# Side-chain replacements in a minibinder against a DUF1499 protein

The starting design is a 63-residue minibinder that lays two helices against a mostly loop-built surface of a bacterial DUF1499 domain-containing protein.

Target sequence: MIFTGKRPDNLGVRDGKLAPCPPSPNCVSSQASDPLHQIAPLSFTSNPEQALSKLKGIIQSLPRTKLITETEDYLYAEFKSGLMGFVDDVEFYLDHNSNIIHMRSASRLGYGDLGVNRQRIETIRSKFN

Starting design: DKEKIIEEALKFIYENRKYFAKYLKTEEKMDEFMKDDLNPILGGMSEKEAKEFKEKIKKILKQ

Structure prediction before any mutation:
């Protein structure tokens, strides 16, 4: 468990925004504009409660996940590696004005991630659509 | 610190090498481990550095 790292202090939503990604490539965000960190948000046509409930079910179906925080418009989960215990922090924020869910997936430790954070988001997107 | 994380990971693998050797018997399992578990370490490396790191792990697992 020496590789779990410390839970970051910048989790949550502030003024409608998740934390920005650091310069390192082991972070993706739907609110980033640069190619290194940018991902598309999720979009939905259902009501917000149904959209988040669906997303919660998807997150809980994935291996080695732990849902930490759930509110009416925000989800936060930890994804842990299987052998070494490295942790990625994944956040989802529903924007009521635009029927989208913003996402951020970031590793606690290291500089790069071999694309794992982006791949996780695309797996979730595939299941959500 | 990147260098410290690398050293701590090699130490952990060494201390548990009997377990890792049983689990990582094939190239497929080794490659899955490198991507799924060690991506925070490998993601900061050049291709040459990553190959050298993989070879270090393989040497550890033969002991």
């Amino acid at each position: 468990m020496i590789f779990t790292g410390k839970r970051p202090d910048n989790l949550g939503v502030r003024d409608g925004k998740l934390a920005p990604c650091p310069p390192s490539p082991n972070c993706v965000s739907s609110q980033a504009s640069d190619p290194l960190h940018q991902i598309a948000p999720l979009s939905f046509t259902s009501n917000p409660e149904q959209a988040l409930s669906k997303l919660k079910g998807i997150i809980q179906s994935l291996p080695r996940t732990k849902l930490i925080t759930e509110t009416e418009d925000y989800l936060y989960a930890e994804f842990k590696s299987g052998l070494m215990g490295f942790v990625d922090d994944v956040e989802f924020y529903l924007d009521h004005n635009s029927n989208i869910i913003h996402m951020r997936s970031a590793s606690r430790l290291g500089y790069g991630d071999l694309g794992v954070n982006r791949q996780r988001i695309e797996t979730i997107r595939s299941k959500f659509n | 610190d990147k260098e410290k994380i690398i050293e701590e990971a090699l130490k952990f693998i060494y201390e548990n090498r009997k377990y890792f050797a049983k689990y990582l018997k094939t190239e497929e399992k080794m490659d899955e481990f490198m991507k799924d578990d060690l991506n925070p370490i490998l993601g900061g490396m050049s291709e040459k550095e990553a190959k050298e790191f993989k070879e270090k792990i393989k040497k550890i697992l033969k002991q």

All structures and binding effects here are model predictions, and experiments might show something different.

The binder's first helix covers a hydrophobic patch formed by target F3, L83, M84 and F86. From the second helix, D37 hydrogen-bonds to the target's S81–M84 loop, while K35, N39 and L42 reach target residues between D113 and Q119. Each variant is built on and compared with the reference, the best design so far, which is initially the starting design.

## 1. L38->Q

What L38->Q does, basically, is reduce predicted binding. The binder's leucine rests against target M84, whereas the glutamine variant cannot be placed reliably. A polar amide is probably a poor partner for that greasy methionine.

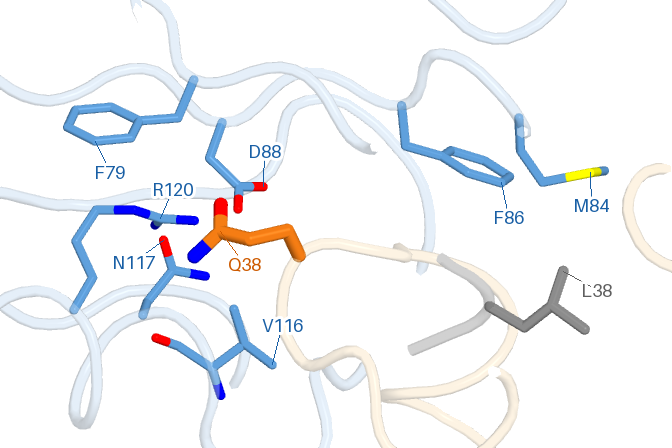
L38->Q overlaid on the reference pose, with the old side chain gray, the new one orange, and target residues including M84, F86 and V116 blue. Only one of the repeated predictions is pictured each time, with dashes for its possible hydrogen bonds; the discussion ignores those that don't recur across predictions.

## 2. D37->T

After D37->T, the binder is predicted to hold the target more loosely than the reference does. Aspartate hydrogen-bonds to target S81 and the backbone of G82, L83 and M84. The variant's pose is uncertain, but a short, neutral threonine seems unlikely to reproduce that network.

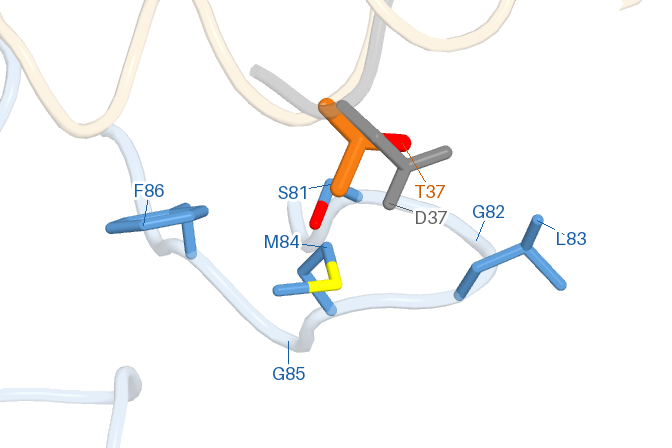
D37->T overlaid on the reference pose, beside target S81 through F86.

## 3. E8->R + D37->E

Together, E8->R + D37->E yield a looser binder in the prediction. Binder E8 originally lies against target F3, and D37 against the S81 loop. No dependable pose emerges, so the cost could come from the charge reversal, the longer acid, or both.

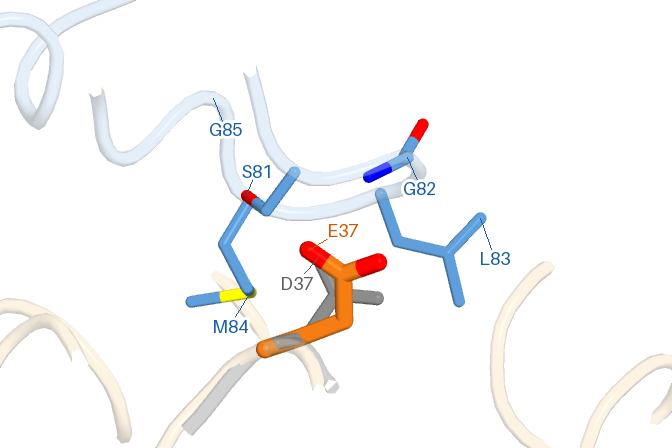
D37->E overlaid on the reference pose, beside target S81 through G85.

## 4. N39->R

The computed effect of N39->R is to weaken binding. The binder's asparagine fits against target D113, L114 and V116. Arginine may be too bulky there, even with an acid nearby, though the modelled complex is too uncertain to tell.

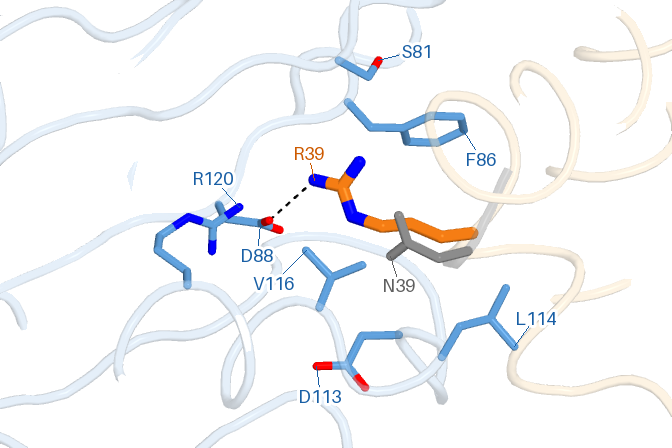
N39->R among target residues including D113, L114, V116 and R120.

## 5. K2->Q

With K2->Q, the binder is expected to grip more tightly, and this variant becomes the reference. Lysine makes no consistent contact, and glutamine only grazes target G110. So small a contact does not really explain the gain.

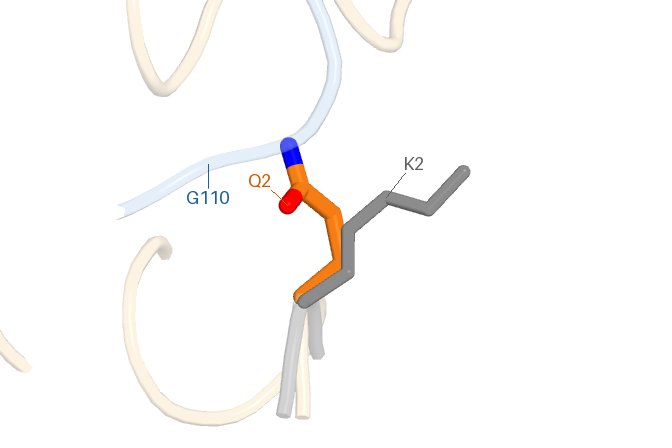
K2->Q near target G110.

## 6. L24->W

L24->W gives a binder with weaker predicted affinity. The leucine, in a binder loop, just brushes target L83. Tryptophan finds no lasting contact, and binder I13 loses touch with target M84, suggesting that the large ring disturbs nearby packing.

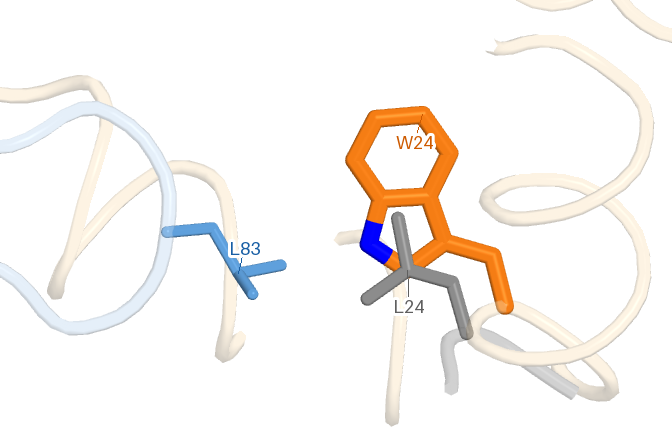
L24->W near target L83.

## 7. D37->I

What D37->I does is cut predicted binding sharply. In the reference, aspartate hydrogen-bonds to target S81 and the backbone of L83 and M84. An isoleucine side chain can make none of these bonds, which may be why the variant has no well-defined pose.

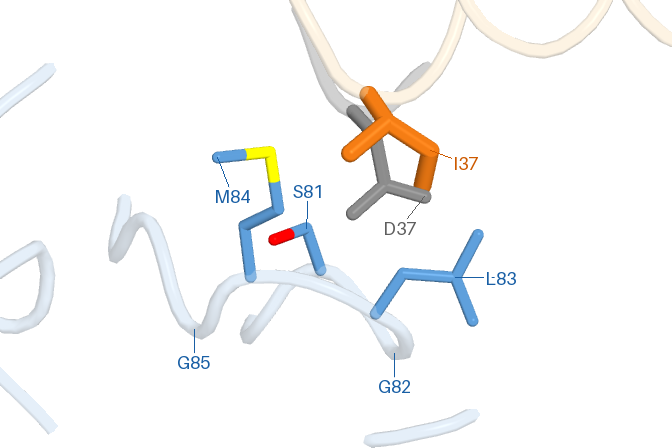
D37->I beside target S81 through G85.

## 8. L42->I

After L42->I, the modelled hold on the target is tighter, and the replacement joins K2->Q in the reference. Either side chain meets target L114 from the second helix. Binder K35 now reaches L114 too, while binder Y19 leaves target L83. The different branching may settle this helix more snugly against L114.

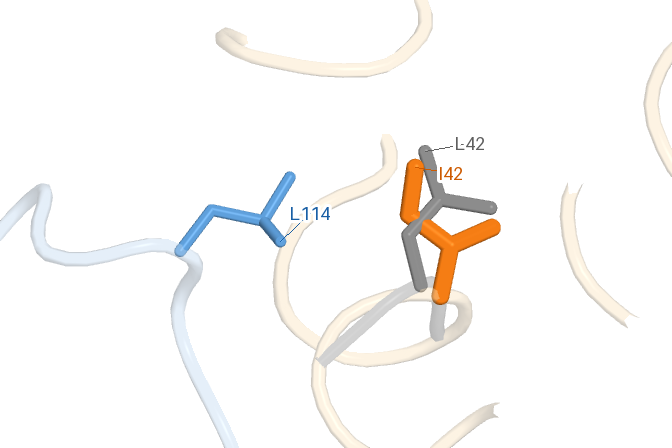
L42->I beside target L114.

## 9. D37->V

D37->V produces a far looser binder in the model. Valine removes the carboxylate that engages target S81 and the adjoining backbone, and no convincing placement remains. As with isoleucine, the loop's hydrogen-bond donors are probably left without a partner.

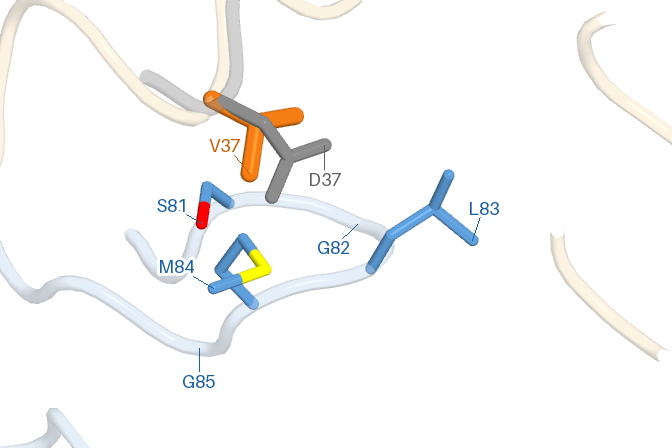
D37->V overlaid on the reference pose, with target S81 through G85.

## 10. D37->L

The predicted effect of D37->L is a large loss of binding. Leucine roughly shares aspartate's shape and might seem suited to target L83 and M84, yet the complex is again unresolved. That points to hydrogen bonding, more than space filling, as aspartate's job.

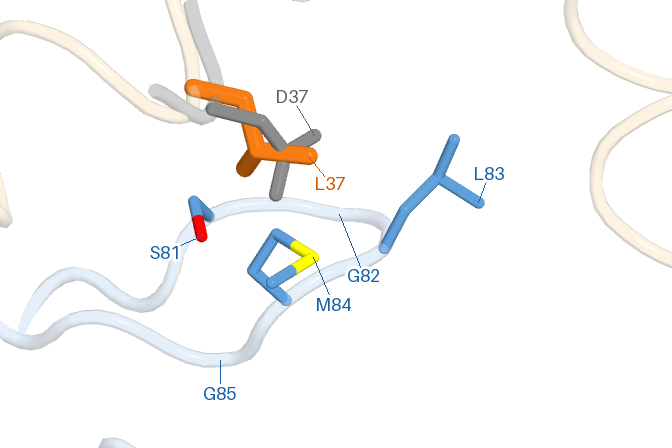
D37->L overlaid on the reference pose, next to target S81 through G85.

## 11. A9->N

With A9->N, the binder is predicted to hold on much more loosely. This first-helix alanine sits against target F3. There is no trustworthy pose for asparagine, but a larger, polar group would plausibly crowd a close hydrophobic fit.

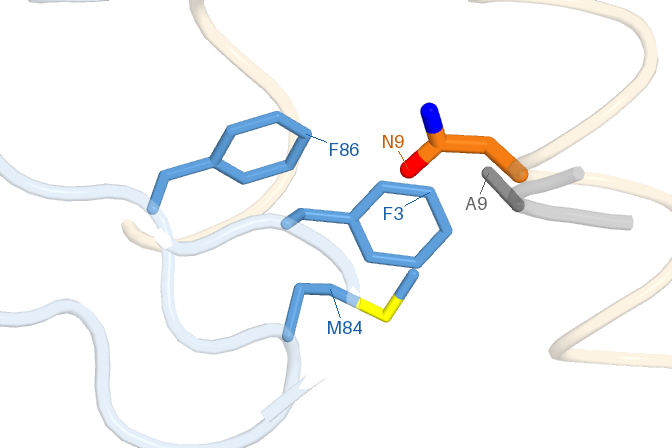
A9->N with target F3, M84 and F86.

## 12. A9->I + P40->S

Applied together, A9->I + P40->S yield a much weaker computed binder. In the reference, binder A9 touches target F3 and binder P40 touches target F86; the variant's contacts cannot be assigned. Isoleucine may crowd one ring, or serine may cover the other poorly, and the pair does not separate these possibilities.

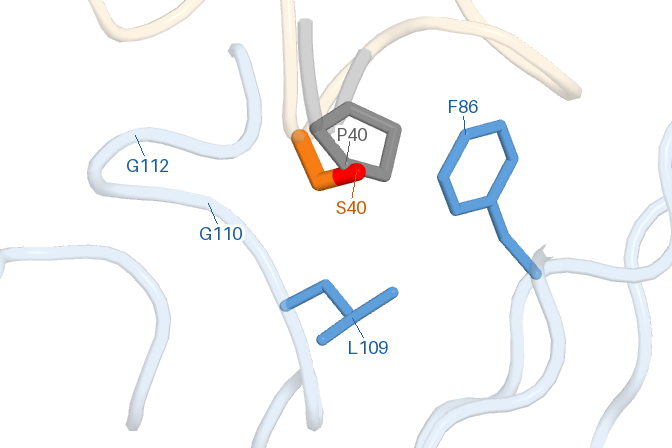
P40->S with target F86, L109, G110 and G112.

## 13. I5->L

What I5->L does is boost predicted binding, so it is carried forward. From the first helix, isoleucine contacts only target F86, whereas leucine reaches F3, F86 and L109. Binder Q2 also gains a hydrogen bond to the backbone of target Y111, although binder K35 loses target L114. Moving the branch outward by one carbon appears to let the side chain bridge more of the hydrophobic patch.

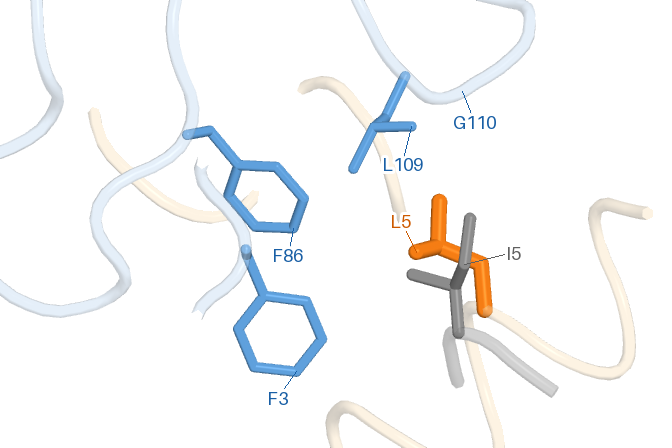
I5->L with target F3, F86, L109 and G110.

## 14. Y23->I

After Y23->I, the binder is expected to hold about as tightly as the reference, which stays unchanged. Isoleucine keeps tyrosine's contact with target L83, so the aromatic ring seems dispensable at this end of the first helix. The bond from binder Q2 to target Y111 disappears without an evident net cost.

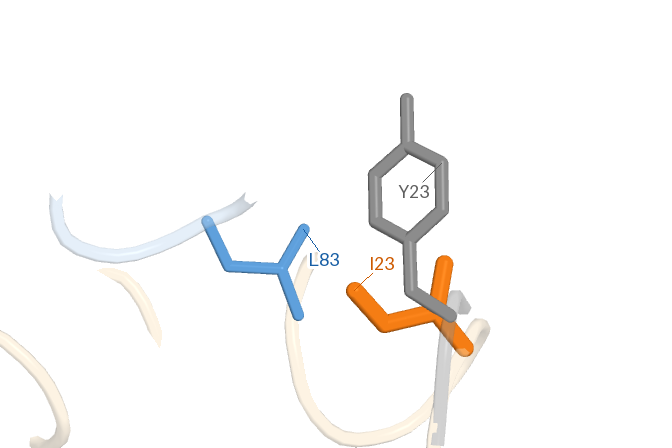
Y23->I beside target L83.

## 15. D37->E + N39->R

D37->E + N39->R make for a far looser binder in the prediction. Glutamate still hydrogen-bonds to target S81 and the loop backbone. Arginine keeps the contacts with target D113, L114 and V116, but brings its positive charge close to target R120.

Elsewhere, binder Q2, L5 and I13 lose their respective contacts with target Y111, L109 and M84, while binder Y19 regains target L83. Charge repulsion and two longer side chains may be shifting the binder. N39->R was already unfavorable alone, but glutamate's share cannot be isolated.

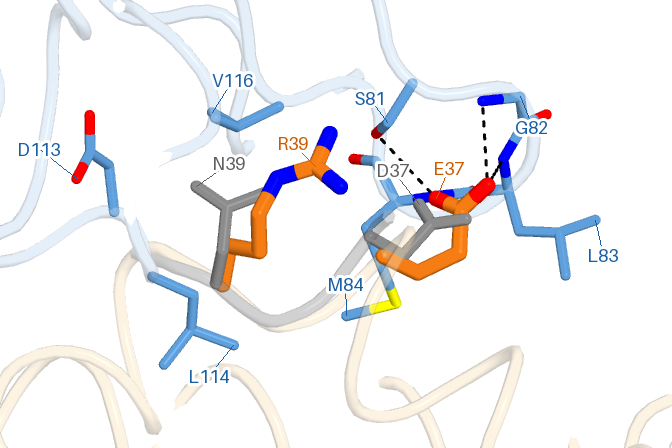
D37->E + N39->R with target S81 through M84, D113, L114 and V116.

## 16. Y23->K + I41->V

The joint effect of Y23->K + I41->V is stronger predicted binding, and both enter the reference. Lysine retains the contact with target L83, presumably through its aliphatic stem, and valine stays against target F86 from the second helix. Binder Y19 also returns to L83. A subtle repacking could account for the gain, but neither replacement can be credited alone.

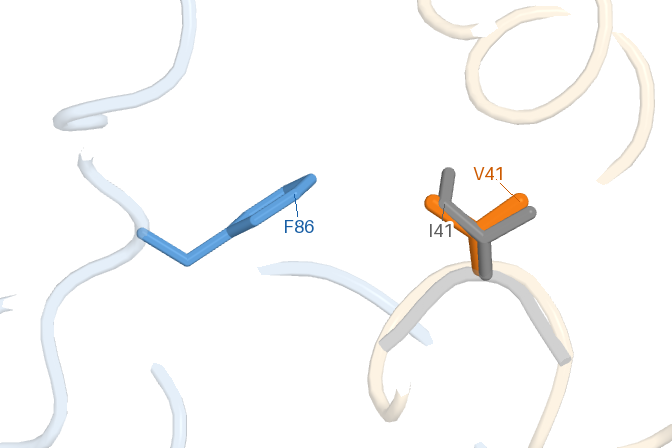
I41->V beside target F86.

## 17. G44->S

With G44->S, the modelled grip is about the same as that of the reference, so glycine stays. In this binder loop, glycine skims target Y111 and G112, while serine rests more fully on Y111. The added contact brings no clear benefit.

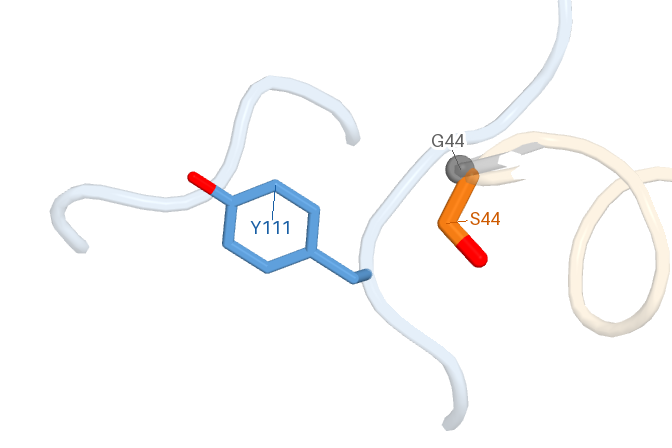
G44->S beside target Y111.

## The resulting design and what the target wants

The best design overall is variant 16, which carries K2->Q + I5->L + Y23->K + I41->V + L42->I. It is predicted to bind far better than the starting design, and its interface is modelled with confidence.

Final design: DQEKLIEEALKFIYENRKYFAKKLKTEEKMDEFMKDDLNPVIGGMSEKEAKEFKEKIKKILKQ

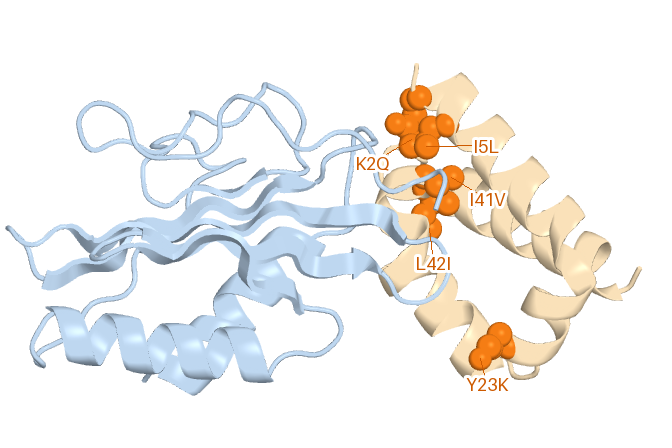
The whole final complex, with the target pale blue, the binder pale orange, and side chains that differ from the start as orange spheres.

The predictions favor a polar anchor surrounded by closely fitted hydrophobic contacts. The anchor is binder D37, whose carboxylate engages target S81 and the L83–M84 backbone. Threonine does worse there, and isoleucine, valine and leucine far worse. Glutamate can make the bonds, but appears only in pairs that fare poorly.

Against target F3, M84 and F86, the favored binder residues are leucine at 5, a small alanine at 9 and a nonpolar leucine at 38. Binder F12, F20, F33 and P40 also cover this patch, though none is varied alone. Toward target L114, the predictions prefer a compact, neutral asparagine at binder position 39 and isoleucine at 42. They also favor glutamine at 2, and lysine at the fairly tolerant position 23 when paired with valine at 41.

Besides losing the anchor, the changes they discourage in the binder are larger side chains at 9, a polar one at 38, tryptophan at 24, and arginine at 39, close to target R120.